Client: What is the target, and where does the nanobody sit?

Consultant: It is an antibiotic biosynthesis monooxygenase from Tannerellaceae, possibly just one domain. The site lies near its C-terminus and spans a helical stretch, a loop and a strand.

Client: These are the sequences, each numbered sequentially rather than by an antibody scheme.

Target: MTSCNGNAQPAEQTETKEAPAPKKEKKTIVCRAVVKDGQQAAFTEVAHKLVEATRQEPGNVSYNLYQSPFDSTMFIFYEEYKDEAAFNAHANSEHFKAFSSAIPDMLAEELNIEQF

Starting nanobody: QVQLQESGGGLVQAGGSLRLSCAASGRIFRVYPIGWFRQAPGKEREFVAAITRRNGETKYVDSVKGRFTISRDNSKNTVYLEMNSLKPEDTAVYYCGAIRFFYGPEYTDDDVAYWGQGTQVTVSS

Here is the predicted structure of the unmutated complex.
């Protein structure tokens, strides 16, 4: 729902026709993190700053962090951007660079980043 | 203490092959994607290739696709760059680096947390 009138008229875009030009598609990122035991609060504090700043980006559609209720060391970021350019702007932002510099010593293993 | 150490550079004829190695400390190898970068005389350091541990996902700069192959051996904490069909333009000091995030198609020096000392590759005509 675009929040413009709410509803799901799946039929509107049937003439989405044309040439297979480079798509201006929503970019979705799922980033899974496993932090060192004892680092969850420090990680969350740094990540909260990232979440707040990212949500202010003109190209960010959504940015959420979730923690597993069964293993507190496991986190997922679910991120949506209007298009690839919006994601690239995020990746070059000062708030992303600050986050990426702060977290490596908190991690138990390499981040798992999937792009859709 | 040395975090990343390159080896395997040298002189090779155009069209030839060379294999570089990057030995990493256990913590670096476990937490960071590892990539190769190179700096030709008078140029800025540029991204060449990178690989993740989790699933072995790889990325390459366009100029080396089809010629270079990055791989890793988890039992030796080592990442390799197999360089085939070498050209004089591939002449550079090659560095391995621990990349903070494996997210985009290419990386810059700002994306690298730790660097090796570099190994020279010279491709003669």
């Amino acid at each position: 729902m675009t929040s413009c009138n709410g509803n799901a008229q799946p039929a509107e875009q049937t003439e989405t026709k044309e040439a297979p030009a480079p798509k201006k598609e929503k970019k979705t990122i799922v980033c899974r993190a496993v932090v060192k035991d004892g680092q969850q609060a420090a990680f969350t504090e740094v990540a909260h700053k990232l979440v707040e700043a990212t949500r202010q980006e003109p190209g960010n559609v959504s940015y959420n962090l979730y923690q597993s209720p069964f293993d507190s060391t496991m986190f997922i970021f679910y991120e949506e951007y209007k298009d690839e350019a919006a994601f690239n702007a995020h990746a070059n932002s000062e708030h992303f660079k600050a986050f990426s510099s702060a977290i490596p010593d908190m991690l138990a293993e390499e981040l798992n980043i999937e792009q859709f | 203490q040395v975090q990343l150490q390159e080896s395997g550079g040298g002189l090779v004829q155009a069209g030839g092959s060379l294999r570089l190695s990057c030995a990493a400390s256990g913590r670096i190898f476990r937490v960071y994607p590892i990539g190769w970068f190179r700096q030709a005389p008078g140029k800025e350091r540029e991204f060449v290739a990178a690989i993740t541990r989790r699933n072995g996902e790889t990325k390459y700069v366009d100029s080396v696709k089809g010629r270079f192959t990055i791989s890793r051996d988890n039992s030796k904490n080592t990442v390799y760059l197999e360089m085939n069909s070498l050209k004089p333009e591939d002449t550079a000091v090659y560095y391995c680096g621990a990349i903070r995030f494996f997210y985009g198609p290419e990386y810059t020096d700002d994306d690298v947390a730790y660097w090796g000392q570099g190994t020279q590759v010279t491709v003669s005509s």

Consultant: Every structure and outcome here is computed, and nothing is measured in a lab. Each variant carries substitutions in the nanobody and is compared with the baseline, the best design so far.

Client: What about glutamine in place of Arg27 and lysine in place of Tyr32?

Consultant: That ranks worse, with no reliable pose. In CDR1, Arg27 forms a salt bridge with target Asp105 and Tyr32 rests on target Pro104. Losing either the charge or the ring could be responsible.

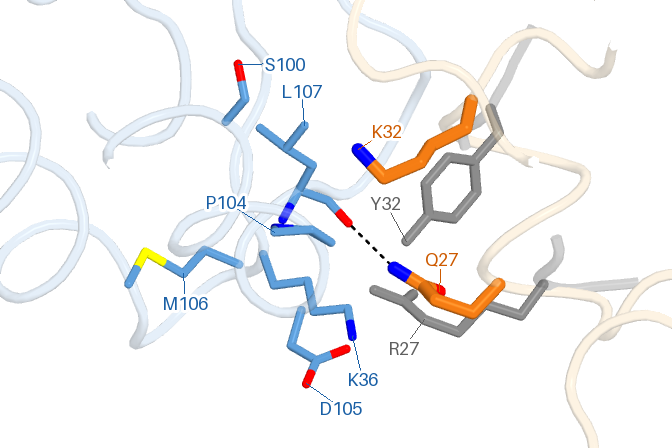
Gln27 and Lys32 near target Pro104 and Asp105, with old side chains gray, new ones orange and target residues blue. In every panel, a dashed line is a polar contact in that particular model; the discussion ignores those that don't recur across predictions.

Client: And lysine in place of Arg30, with serine in place of Arg54?

Consultant: It comes out ahead in the prediction and becomes the baseline. Position 30 keeps its backbone hydrogen bond to target Glu110. In CDR2, Ser54 gives up a salt bridge to target Glu109 but adds backbone and side-chain hydrogen bonds with Glu110, still touching target Asn112. A short polar residue may fit this loop better.

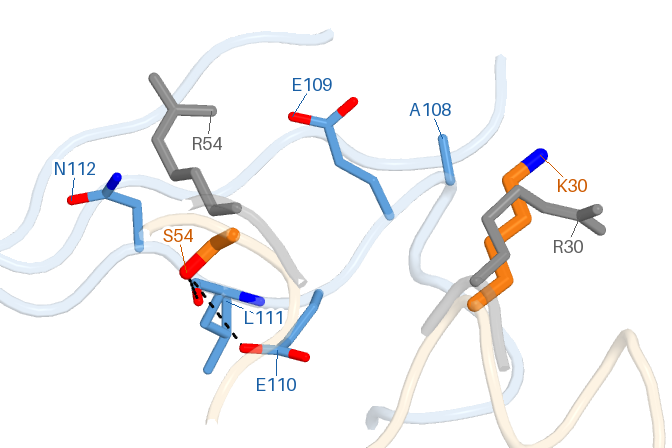
Ser54 and Lys30 beside target Glu109, Glu110 and Asn112.

Client: Tryptophan in place of Tyr32 and glycine in place of Glu57?

Consultant: The variant scores below the baseline. The larger ring still meets target Pro104, and position 57 has no steady contact either way. However, the pose shifts, and Ser54 loses a hydrogen bond to target Glu110 and its contact with target Asn112.

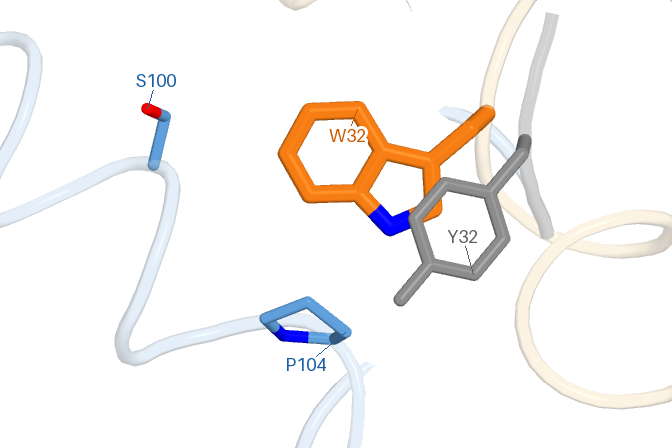
Trp32 with target Ser100 and Pro104.

Client: How about asparagine in place of Arg27 and tyrosine in place of Pro33?

Consultant: The modelled interaction gets far weaker, and placement becomes uncertain. Asparagine cannot form the salt bridge to target Asp105, and tyrosine may be too large where Pro33 lies against target Glu110.

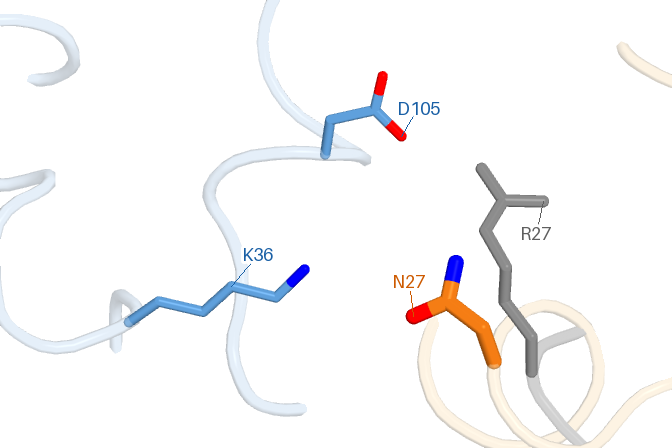
Asn27 with target Lys36 and Asp105.

Client: Valine in place of Thr52, with tyrosine in place of Phe101?

Consultant: This ranks far worse and yields no dependable pose. Thr52 only grazes target Glu110, whereas Phe101 in CDR3 nestles among target Phe96, Phe99, Ser100, Ile103 and Leu111. That largely nonpolar patch may not accommodate a hydroxyl.

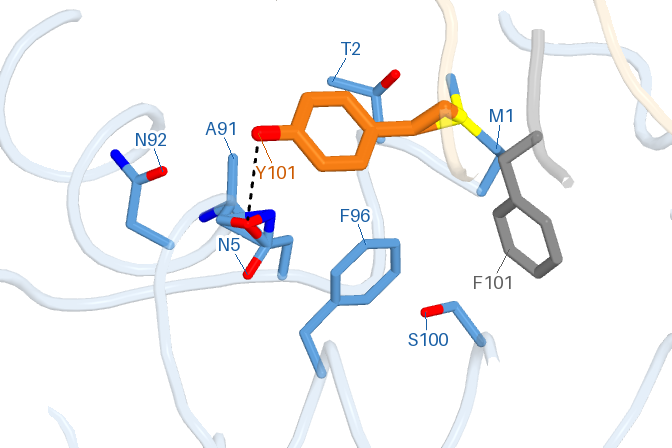
Tyr101 with target residues including Phe96 and Ser100.

Client: What of aspartates in place of Thr52 and Glu57, plus histidine in place of Tyr103?

Consultant: They fall far behind in the prediction, with no clear docking. Tyr103 covers target Phe87, Ala91 and Phe96, which a smaller, more polar ring may do poorly. Asp52 could also repel target Glu110.

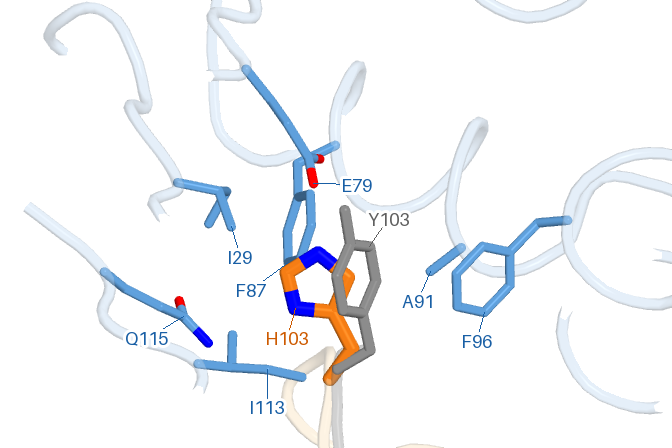
His103 overlaid on the earlier pose, near target Phe87, Ala91 and Phe96.

Client: Histidine in place of Arg27 and methionine in place of Gly104?

Consultant: The prediction is about level, so the baseline stays. His27 trades the salt bridge for glancing contacts around target Asp105, Met104 brushes target Asn88, and the nanobody's Arg100 leaves target Ser100. The salt bridge therefore seems dispensable, at least in this pairing.

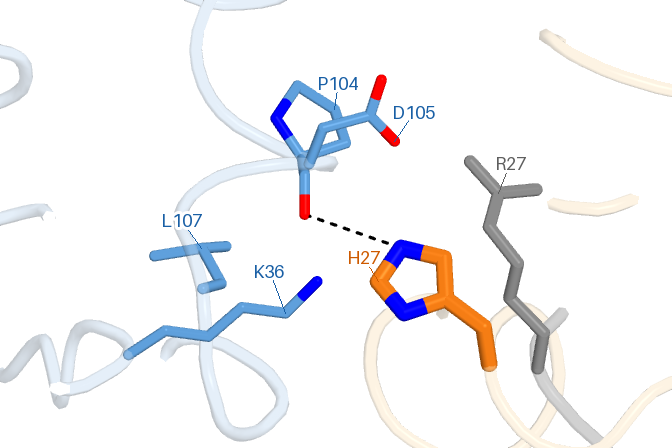
His27 with target Lys36, Pro104, Asp105 and Leu107.

Client: Isoleucine in place of Val31 and glycine in place of Ser54?

Consultant: That is predicted to diminish binding. Ile31 keeps target Leu107 but exchanges target Pro104 for Glu109, and Arg100 loses target Ser100. Gly54 merely skims target Glu110, so the missing serine hydrogen bonds are a plausible cause.

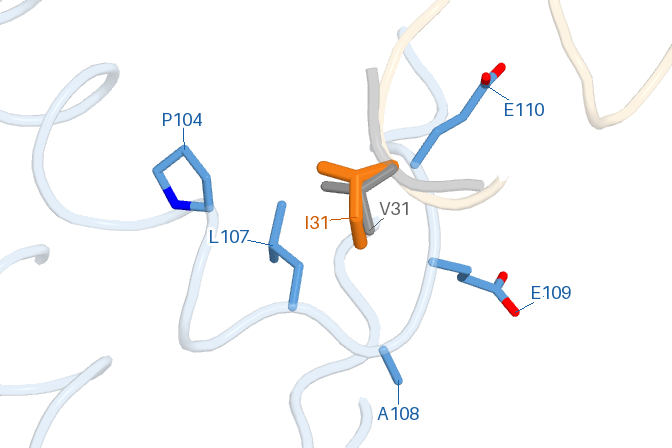
Ile31 with target Pro104, Leu107 and Glu109.

Client: Glycines in place of Val31 and Phe101, with arginine in place of Tyr32?

Consultant: These score far below the baseline, without a trustworthy pose. The glycines strip away side chains that cover target Leu107 and the Phe96 patch, while a charge replaces the ring on target Pro104. Lost nonpolar packing is the likely reason.

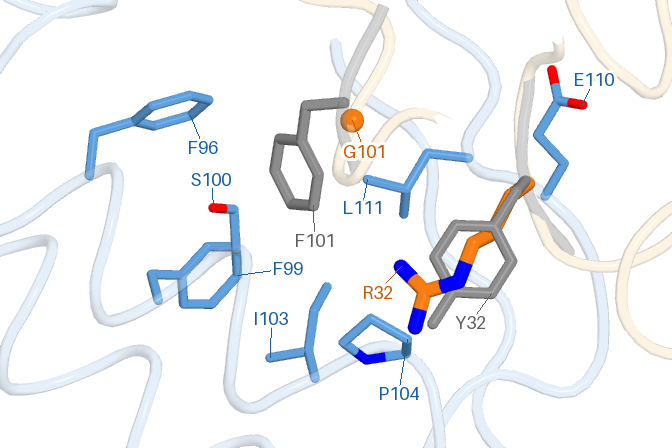
Gly101 and Arg32 overlaid on the earlier pose, near target Phe96, Pro104 and Leu111.

Client: Leucine in place of Arg27 and serine in place of Arg53?

Consultant: The modelled interaction gets weaker. Leu27 has only faint contact with target Pro104 and Asp105. Ser53 keeps its backbone bond to target Glu110 and adds another, but Ser54 loses its side-chain bond there and its contact with target Asn112. The serines may compete for one partner.

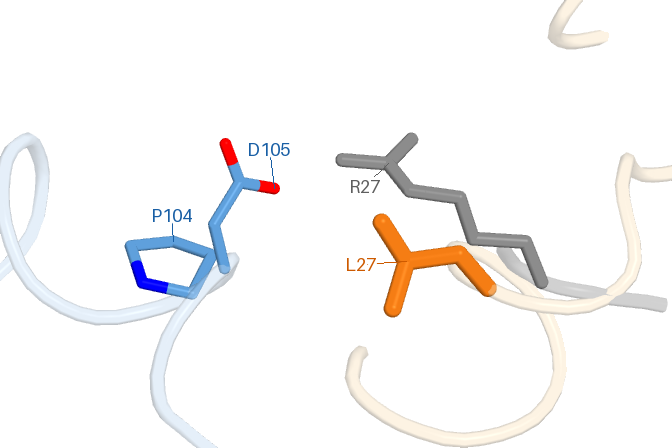
Leu27 with target Pro104 and Asp105.

Client: Histidine in place of Pro33 and asparagine in place of Lys59?

Consultant: The pair ranks far worse, leaving the pose unresolved. Lys59 has no steady contact, so suspicion falls on losing Pro33, whose compact ring sits against target Glu110 and may also shape CDR1.

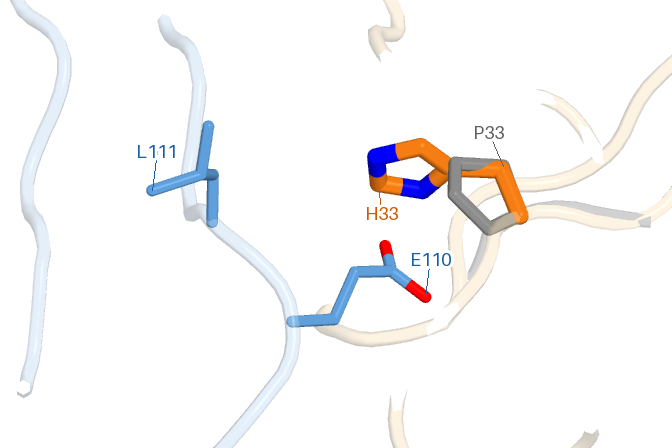
His33 overlaid on the earlier pose, near target Glu110 and Leu111.

Client: What if arginine returns in place of Ser54, with aspartate in place of Asn55?

Consultant: It comes out behind in the prediction. The salt bridge to target Glu109 returns at the cost of the hydrogen bonds to target Glu110, and position 55 loses its light touch on target Asn112. This fits a preference for serine, though adding an acid near an acidic loop could also hurt.

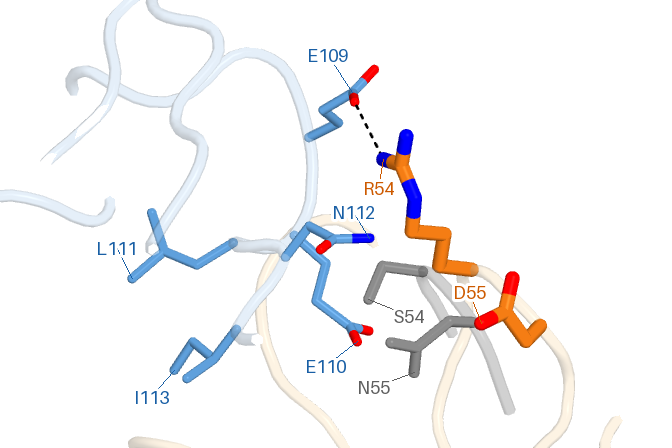
Arg54 and Asp55 beside target Glu109, Glu110 and Asn112.

Client: Isoleucine in place of Phe101 and arginine in place of Gly104?

Consultant: Together they are predicted to boost binding, and both enter the baseline. Ile101 holds target Phe96, Phe99, Ser100 and Leu111, though not Ile103, so an aromatic ring appears unnecessary. Where glycine had no steady contact, Arg104 hydrogen-bonds to target Asn92 and the backbone of target Ala91. Either substitution could supply the gain.

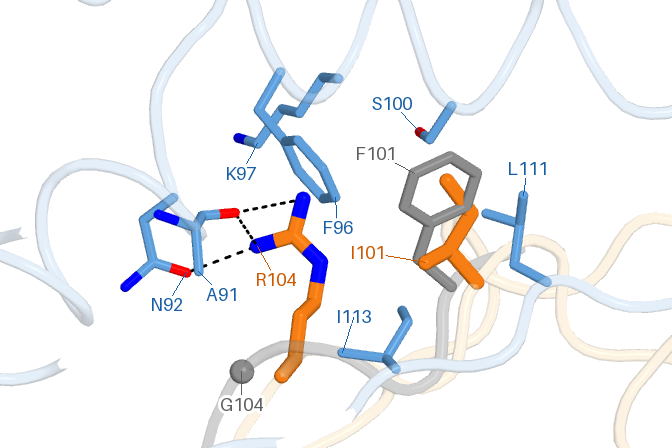
Ile101 and Arg104 with target Ala91, Asn92, Phe96 and Leu111.

Client: Histidines in place of Val31 and Thr52?

Consultant: The modelled interaction gets far weaker, and no convincing pose emerges. Val31 rests on target Leu107 and Thr52 just reaches target Glu110. Bulkier polar rings may crowd either spot.

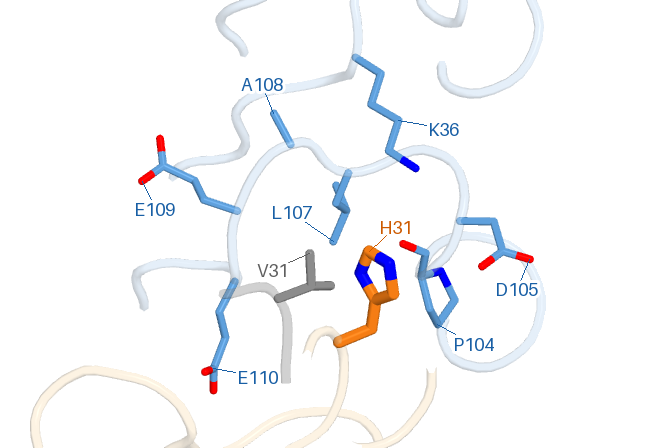
His31 with target Pro104, Leu107 and Glu110.

Client: Lysine in place of Arg104, tyrosine in place of Pro105 and phenylalanine in place of Tyr107?

Consultant: This scores above the baseline and replaces it. Lys104 keeps the hydrogen bond to target Asn92 and leans on target Ala91 instead of bonding to its backbone. Position 105 loses a slight contact with target Asn88, and neither new ring touches the target steadily. The contacts do not explain the gain.

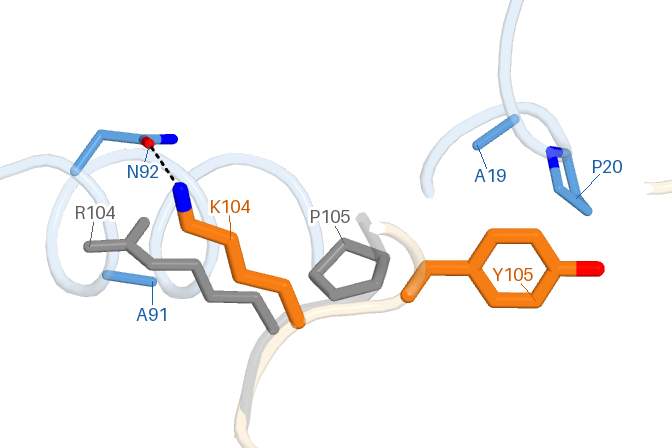
Lys104 and Tyr105 near target Ala91 and Asn92, with the earlier nanobody overlaid.

Client: Arginines in place of Ser54 and Glu57, with tyrosine in place of Ile101?

Consultant: It lands far behind in the prediction, with no settled pose. Glu57 only brushes target Ile113, but the variant removes the serine that bonds to target Glu110 and again offers a hydroxyl to the nonpolar Phe96 patch. Either could be costly.

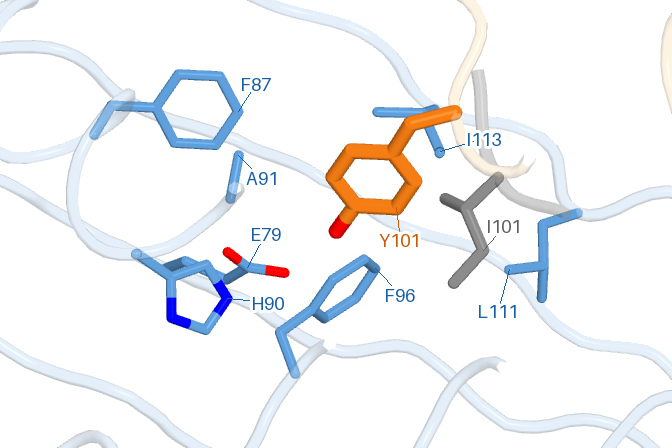
Tyr101 with target Phe87, Phe96 and Leu111.

Client: Arginine in place of Lys104 and glutamine in place of Glu106?

Consultant: They rank about the same, and the baseline is kept. Arg104 retains lysine's contacts and regains the bond to target Ala91's backbone, while position 106 has no steady contact. Both basic residues seem to serve, which hints that the previous gain came from position 105 or 107.

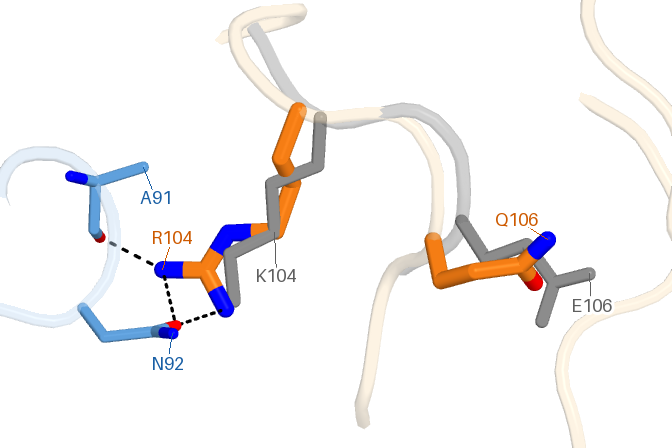
Arg104 and Gln106 with target Ala91 and Asn92.

Client: Phenylalanine in place of Val31 and isoleucine in place of Tyr103?

Consultant: That is predicted to diminish binding sharply, and the pose is uncertain. Tyr103 spans target Phe87, Ala91 and Phe96, with a backbone hydrogen bond to target Gln115. Isoleucine may cover too little of that surface, while phenylalanine may overfill valine's place on target Pro104 and Leu107.

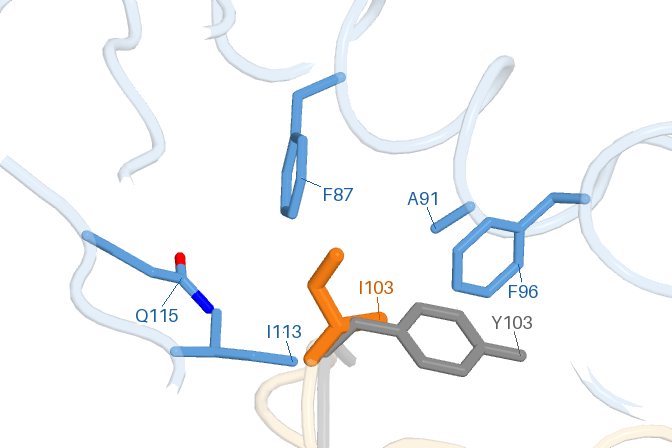
Ile103 with target Phe87, Ala91, Phe96 and Gln115.

Client: Which design is best overall?

Consultant: The one carrying Lys30, Ser54, Ile101, Lys104, Tyr105 and Phe107. It ranks far better than the start, with a moderately confident predicted interface.

Final nanobody: QVQLQESGGGLVQAGGSLRLSCAASGRIFKVYPIGWFRQAPGKEREFVAAITRSNGETKYVDSVKGRFTISRDNSKNTVYLEMNSLKPEDTAVYYCGAIRIFYKYEFTDDDVAYWGQGTQVTVSS

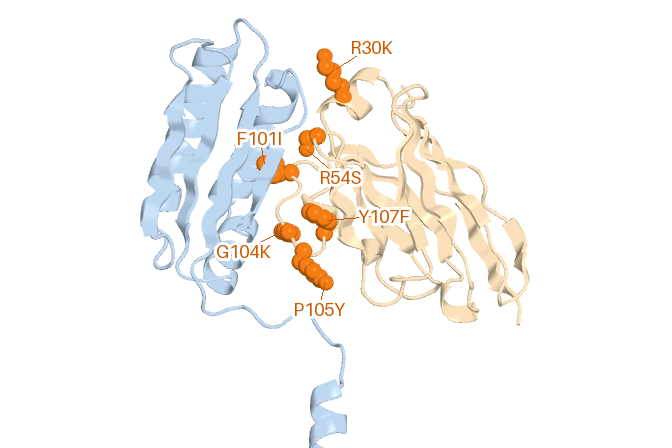
The final complex, with the target pale blue, the nanobody pale orange and changed side chains as orange spheres.

Client: So what does this target want from a binder?

Consultant: The predictions favor nonpolar packing on its helical face and hydrogen bonds along its loop. In CDR3, that means isoleucine or phenylalanine at 101 against target Phe96 and Leu111, Tyr103 over target Phe87, and lysine or arginine at 104 reaching target Asn92. In CDR1, they favor compact Val31 and Pro33, with Tyr32 on target Pro104. Target Glu110 anchors the loop contacts through the backbones of nanobody positions 30 and 53 and a small polar Ser54.

They disfavor bulky rings at 31 or 33, tyrosine or glycine at 101, replacing Tyr32 or Tyr103, and trading Ser54 for a salt bridge. Since substitutions always come in groups, each single-position preference remains an inference.